# Reading a minibinder's interface with Mal15_14770

The target was Mal15_14770, a UPF0235 protein from Planctomycetota, and the sequence used may represent one domain of it. The site lay mainly across its strands, bordered by loops and a stretch of helix.

Target sequence: MNERWDCKQVDAQTIRFRVRVTPKAKQATVGGTHDGALKVAVTEAPENGKANQAVVKAIAKQLSISRSSVAIVSGQTSRVKSVEVHGVSADQATERLGV

The starting minibinder, 94 residues long: SLREYLERLLEEVKKIVKKIAKEKDEKKREELREQIFEIMREAFYRALAVGGEEARQLMSRFFFLVRRAAGQANVISERMREKMDEVVEAFLSQ

This is the structural model for those sequences.
């Protein structure tokens, strides 16, 4: 039984999903789910938006897209954030993120 | 062109986002958020008048960039997000 992540198709070119962030990790990682949210670990501290920038970078890298196409749209100060990605379908994101 | 028009509207949105980020009076912050919704509706009606798949693609990117700008500045409230989603859903139903 595969656990599915909560990913919404906002429109034809935009998806939105939740991310659970672990800052100050030993390694940056993207993958796995927790309560429907994509798990993302970053090495950066949460202060001054450093972890948020790292989350965007890590997701963009895993999806092979520009960082300008990934955005945290809410939850900037929360461990659980809402992220949007433009130019990748829900099916493509599911495949590339291994969720 | 629609692309150039939307780029100009996005620059207006970015200016308003900066004002919201600096504003301490919550009533004035709400007024500024309403200006963003007015811009989104203006873009909506222009894109509907142009029509076609390219207009739909440009509007999808425009809405994403508005949400990105507001999110980066951390000025999105839950109410604002809900209202922005309503505008997007209305456009998709056309």

Every structure here, and every gain, loss or tie in binding, was computed rather than measured.

At the start, the binder's helix 3 set F64 against target S69, V70, A71, E84 and H86, with polar contacts on either side. The following loop reached target V73 and Q76, and helix 4 met target D11 and R16. Each design was built on the best design so far and compared with it.

## Design 1: Y45R, R61L and V88H

The binder bearing Y45R, R61L and V88H was predicted to stick far less well than the start. Beforehand, binder Y45 in helix 2 had no steady partner, R61 in helix 3 rested on target H86, and V88 in helix 4 grazed target V10 and D11. The variant could not be placed reliably, so its contacts offered no explanation.

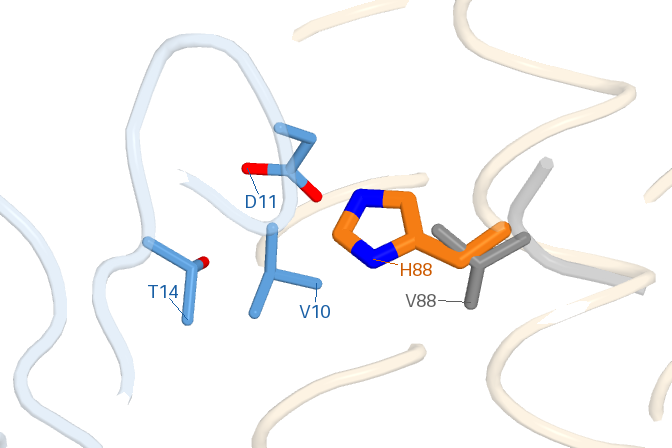
V88H laid onto the earlier pose near target V10, D11 and T14, with the old side chain gray, the new one orange and target residues blue. Dashes in these pictures mark polar contacts in a single prediction; only those that persist from model to model count as bonds in the text.

## Design 2: F64I, I76V and E89A

So, F64I, I76V and E89A versus the start: predicted binding was far weaker, and the pose uncertain. Binder F64 had covered the central patch, I76 had leaned on target V73, and E89 had brushed target K8. Trading a flat ring for branched isoleucine may have spoiled the packing, although the other replacements could have contributed.

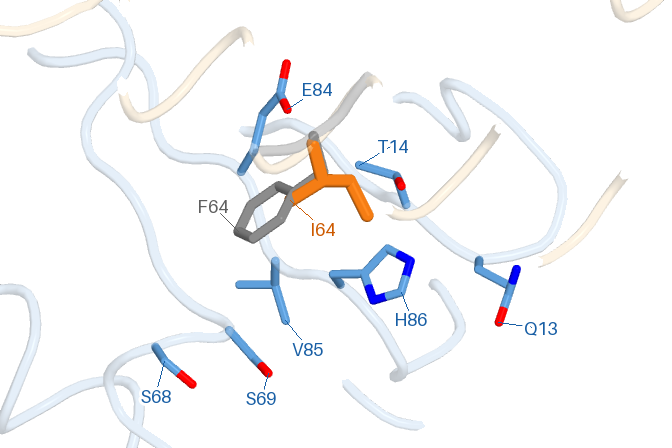
F64I overlaid on the earlier pose, near target S69, E84 and H86.

## Design 3: Q57F, S60D and F64W

The short version for Q57F, S60D and F64W: likely much worse binding. In helix 3, binder Q57 had contacted target Q13, and S60 had hydrogen-bonded to target D11 and T14. No dependable pose emerged. Aspartate might repel target D11, and tryptophan might crowd the space that binder F64 had filled.

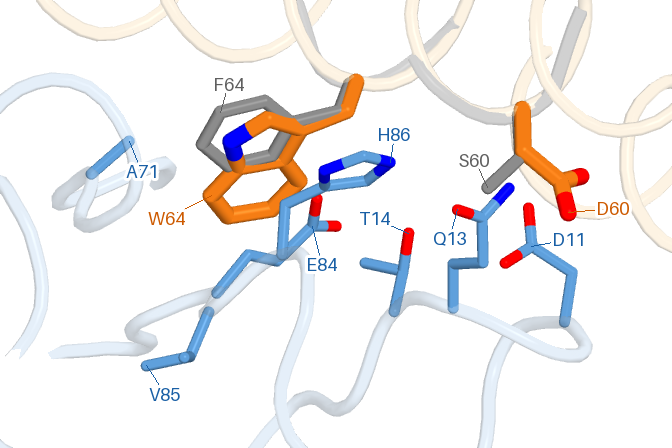
F64W and S60D on the earlier pose, with target D11, T14, E84 and H86.

## Design 4: S60N, R61M and I76V

Introduced into the binder, S60N, R61M and I76V lowered the predicted affinity, so the start remained the best design so far. Binder N60 hydrogen-bonded to target Q13 instead of D11 and T14. Binder M61 still lay against target H86, but the shorter V76 only skimmed target V73, and F64 lost touch with target V70. Redirected hydrogen bonds and looser packing were both plausible costs.

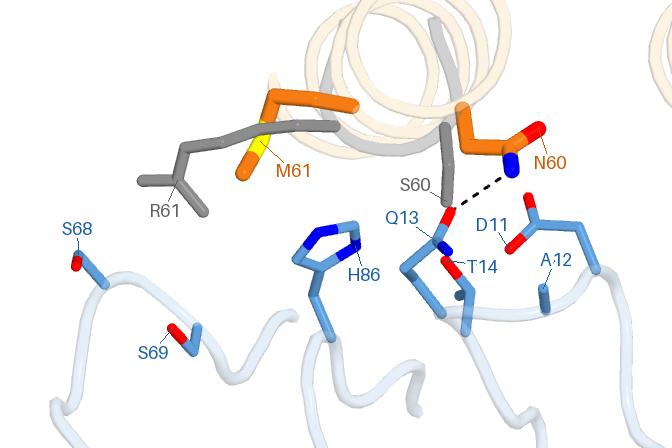
S60N and R61M beside target D11, Q13, T14 and H86.

## Design 5: F37V, R61L and V88H

The computed effect of F37V, R61L and V88H on binding was favorable, and all three were carried forward. Binder H88 packed against target V10 and D11 and gave D11 a hydrogen bond, which valine's side chain cannot do. Binder L61 stayed on target H86, while position 37 had no steady contact before or after. Elsewhere, binder S60 gained a hydrogen bond to target H86 and E89 a salt bridge to target K8, though R68 stopped packing against target S68.

Design 1 had also contained R61L and V88H, so their value apparently depended on the accompanying change in helix 2.

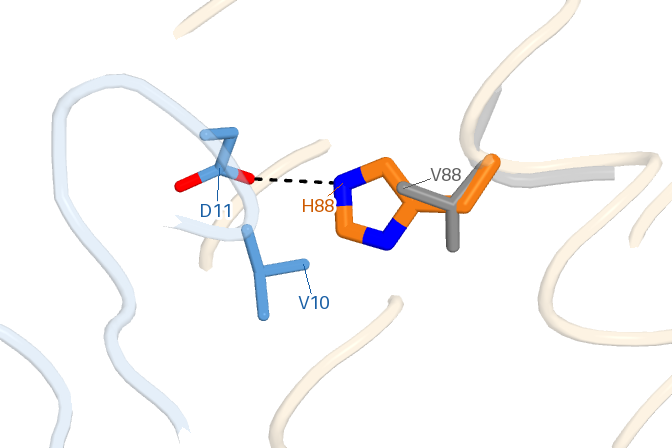
V88H next to target V10 and D11.

## Design 6: L61T, G71Y and Q72N

With L61T, G71Y and Q72N, the binder was expected to hold on far more weakly than the best design so far. Binder G71, late in helix 3, had made a backbone hydrogen bond to target Q76; tyrosine lay on target V73 instead. Binder N72 and N74 also lost touch with target Q76, suggesting that the added bulk displaced this segment. Binder T61 hydrogen-bonded to target H86, but the bonds newly gained by S60 and E89 disappeared.

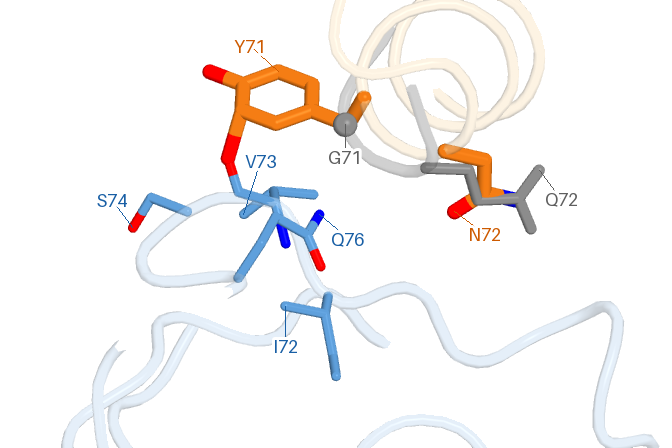
G71Y and Q72N with target I72, V73 and Q76.

## Design 7: L61R, N74S and L92R

Set against the best design so far, the L61R, N74S and L92R variant had weaker predicted binding. Binder R92 kept leucine's contact with target D11 and added a hydrogen bond to the backbone of target V10. However, binder R61 scarcely reached target H86, binder S74 only brushed target Q76, and the S60 and E89 bonds gained in design 5 vanished. Those losses presumably outweighed the addition.

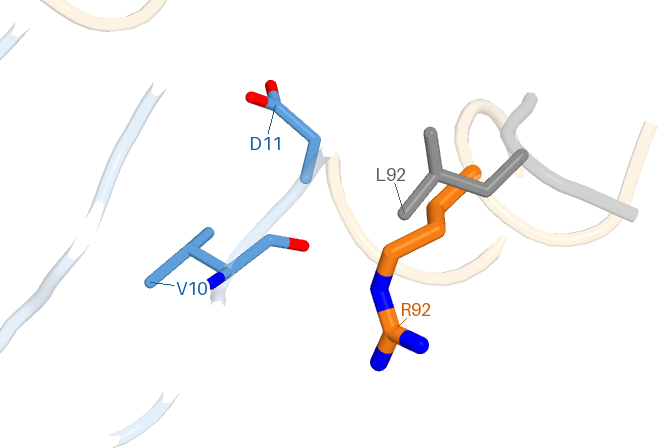
L92R beside target V10 and D11.

## Design 8: R56N, R67A and R68H

For R56N, R67A and R68H, the forecast was much poorer binding, with no reliable pose. Of these helix 3 arginines, binder R56 had hardly met target Q13, but R67 had formed a salt bridge with target E84 and R68 a hydrogen bond to the backbone of target S68. Alanine cannot supply the charge, and histidine may have lacked the reach.

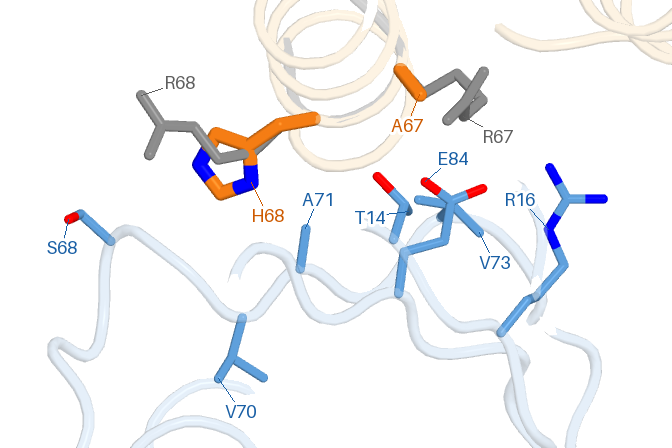
R67A and R68H placed on the earlier pose, near target R16, S68, A71 and E84.

## Design 9: F64M and N74L

Together, F64M and N74L sharply reduced the modelled affinity and left the binder's placement unresolved. Flexible methionine may be a poor substitute for a rigid ring spread across the central patch. Leucine also removed the binder's polar amide beside target Q76, so neither replacement could be blamed alone.

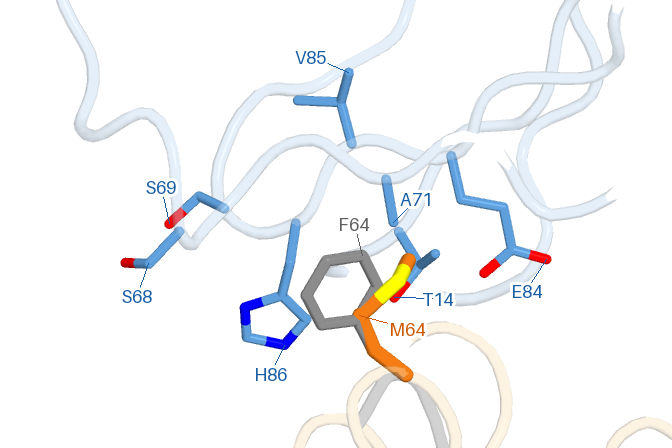
F64M superimposed on the earlier pose, with target S69, A71, E84 and H86.

## Design 10: R56P, F64W and N74W

The predicted effect of R56P, F64W and N74W was strongly detrimental. Binder W74 reached beyond target Q76 to G49, N52 and I72, but W64 lost phenylalanine's contacts with target V70, A71 and V85. Binder Q57 and S60 stopped packing against target Q13, and S60 lost its bond to target T14, perhaps because proline disturbed helix 3. A broader contact at the edge seemingly could not compensate.

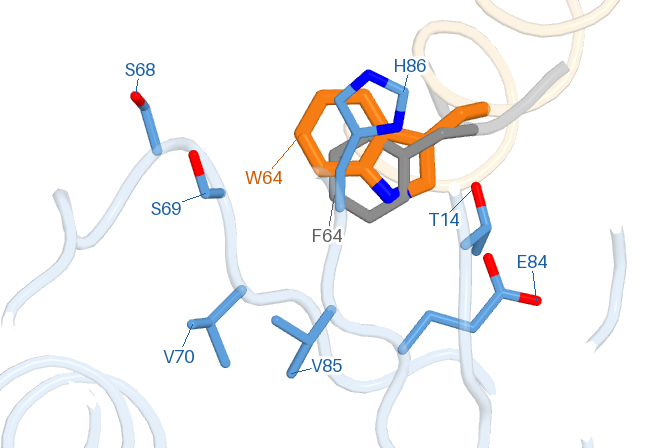
F64W among target S69, V70, E84, V85 and H86.

## Design 11: Y5E and Y45R

The binder bearing Y5E and Y45R was predicted to stick better, and it became the best design so far. Neither position, in helices 1 and 2, touched the target steadily before or after. Binder R68 regained packing against target S68 while R67 lost packing against target E84, which hardly explained the gain. Y45R had also appeared in design 1, another sign that context mattered.

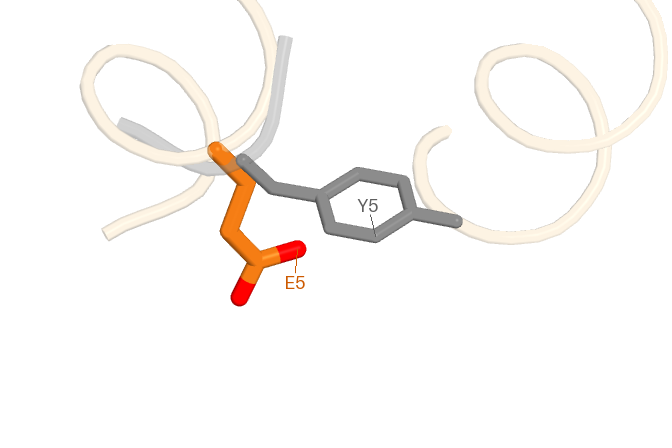
Y5E, with no target residue near enough to draw.

## Design 12: F44A and N74D

So, F44A and N74D versus the best design so far: computed binding was tighter, and both were kept. Binder position 44, in helix 2, had no steady partner either way, and D74 rested on target Q76 as asparagine had. The loop gained a negative charge with little change in shape, but the contacts did not account for the improvement.

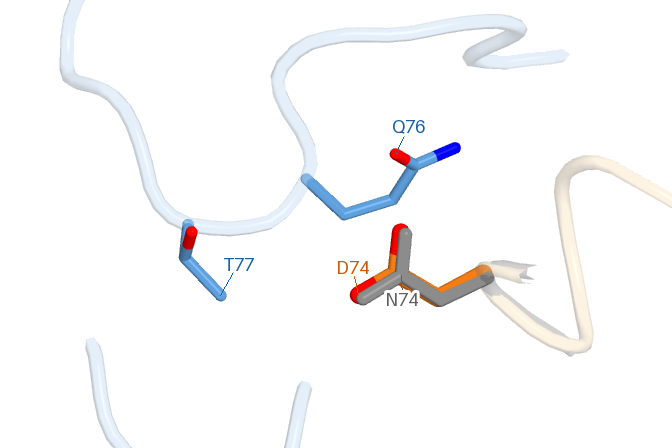
N74D alongside target Q76 and T77.

## Design 13: F64N, G71N and L92Q

In brief, F64N, G71N and L92Q likely meant far worse binding, and no trustworthy pose was found. Polar amides replaced the binder's central ring, the glycine bonded to target Q76 and the leucine against target D11. Lost hydrophobic packing was one reasonable explanation, and crowding at binder position 71 another.

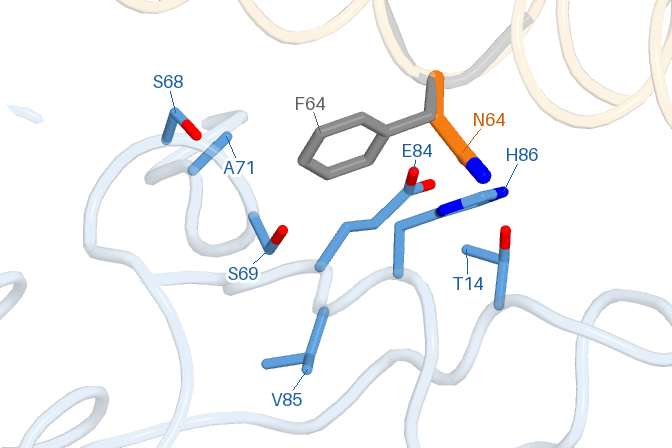
F64N laid over the earlier pose, near target A71, E84, V85 and H86.

## Design 14: D74Y, D85Y and H88N

Introducing D74Y, D85Y and H88N left the predicted affinity about the same, and they were not carried forward. Binder Y74 stayed on target Q76, reached T77 and hydrogen-bonded to N52. Binder Y85 exchanged aspartate's salt bridge with target R16 for packing against target V10, R16 and E84, plus a hydrogen bond to E84. Binder N88 preserved the hydrogen bond to target D11. Gains and losses may have balanced.

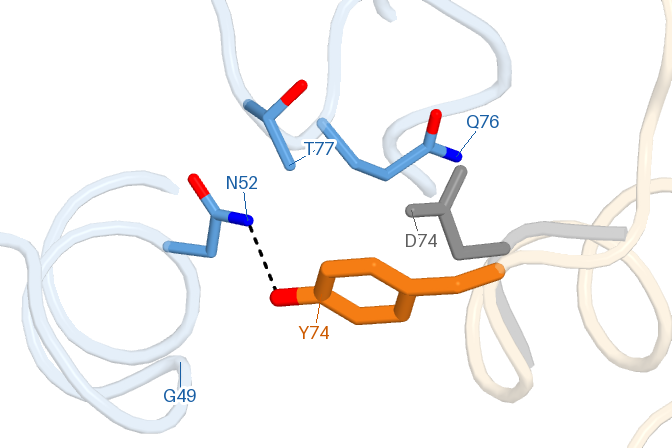
D74Y with target G49, N52, Q76 and T77.

## Design 15: F64M and Q72P

The effect of F64M and Q72P on modelled binding was severely unfavorable, and the pose was uncertain. Binder Q72 had only grazed target I72, but proline lacks a backbone amide hydrogen and could have distorted the end of helix 3. As in design 9, methionine also removed the central ring.

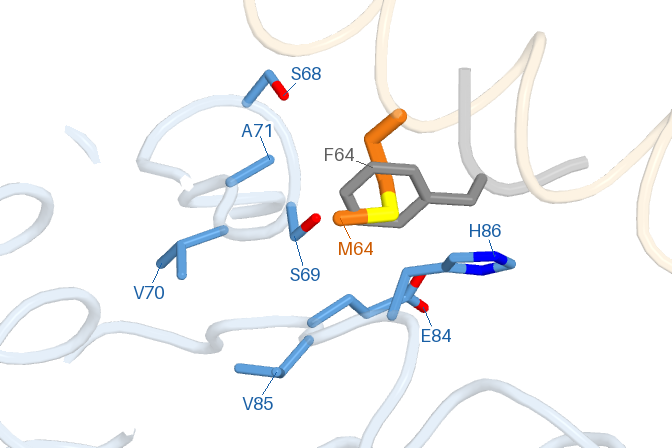
F64M near target S69, V70, A71, E84 and H86.

## Design 16: L61Q and F64Q

Carrying L61Q and F64Q, the binder was expected to attach far less well than the best design so far. Binder L61 and F64, about a helical turn apart, had both pressed against target H86. Glutamines probably made this hydrophobic pair too polar, although there was no convincing pose to inspect.

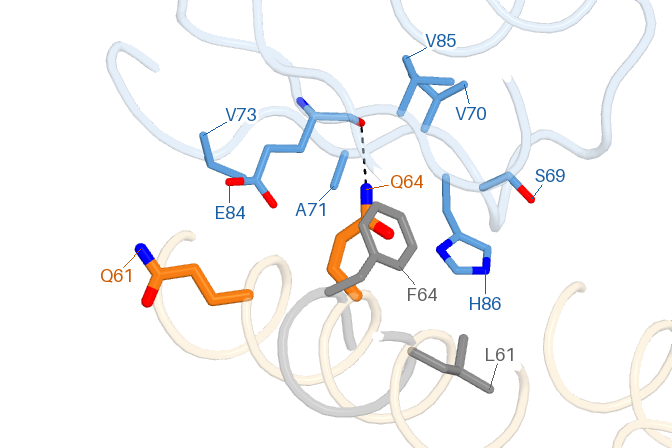
F64Q and L61Q on the earlier pose, with target A71, E84, V85 and H86.

## Design 17: R68W and G71I

Compared with the best design so far, the R68W and G71I variant had far weaker predicted binding. Binder W68 hydrogen-bonded to the target backbone at V70 as well as S68, but no longer lay against target A71. Binder I71 traded glycine's bond to target Q76 for packing against V73. Binder D74 also left target Q76, and E89 lost its salt bridge to target K8. The resemblance to design 6 suggested that bulk at binder position 71 was costly.

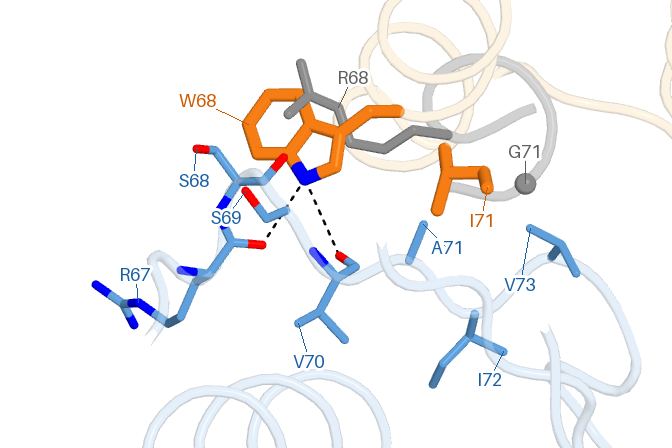
R68W and G71I beside target S68, V70, A71 and V73.

## The overall best design

Design 12 ranked highest, with predicted binding far better than that of the start. It carried Y5E, F37V, F44A, Y45R, R61L, N74D and V88H, and its interface was modelled with confidence.

Final sequence: SLREELERLLEEVKKIVKKIAKEKDEKKREELREQIVEIMREAARRALAVGGEEARQLMSLFFFLVRRAAGQADVISERMREKMDEVHEAFLSQ

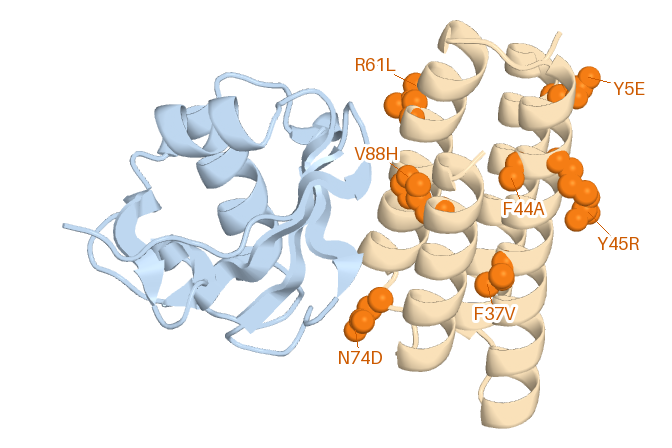
The whole final complex, with the target pale blue, the binder pale orange and side chains that differ from the start as orange spheres.

## What this target wants from a binder

The predictions favored a helix presenting phenylalanine at binder position 64 to target S69–A71 and E84–H86, with leucine at 61 beside it on target H86. They favored small residues on either side: serine at binder position 60, hydrogen-bonding to target D11, T14 and H86, and glycine at 71, bonding through its backbone to target Q76. Binder arginines at 67 and 68 supplied the charge for target E84 and the reach for the backbone of target S68.

On the binder's helix 4, the favored pattern was a hydrogen-bond donor at 88 and leucine at 92, both facing target D11, and glutamate at 89 facing target K8. Aspartates served at binder positions 74 and 85, though tyrosines there, together with asparagine at 88, did about as well. Positions away from the interface also mattered, for reasons the contacts did not reveal.

The predictions argued against replacing binder F64, enlarging G71, removing the helix 3 arginines at 67 and 68, or putting proline in that helix. Because every design changed several residues at once, each of these preferences remained an inference from combinations.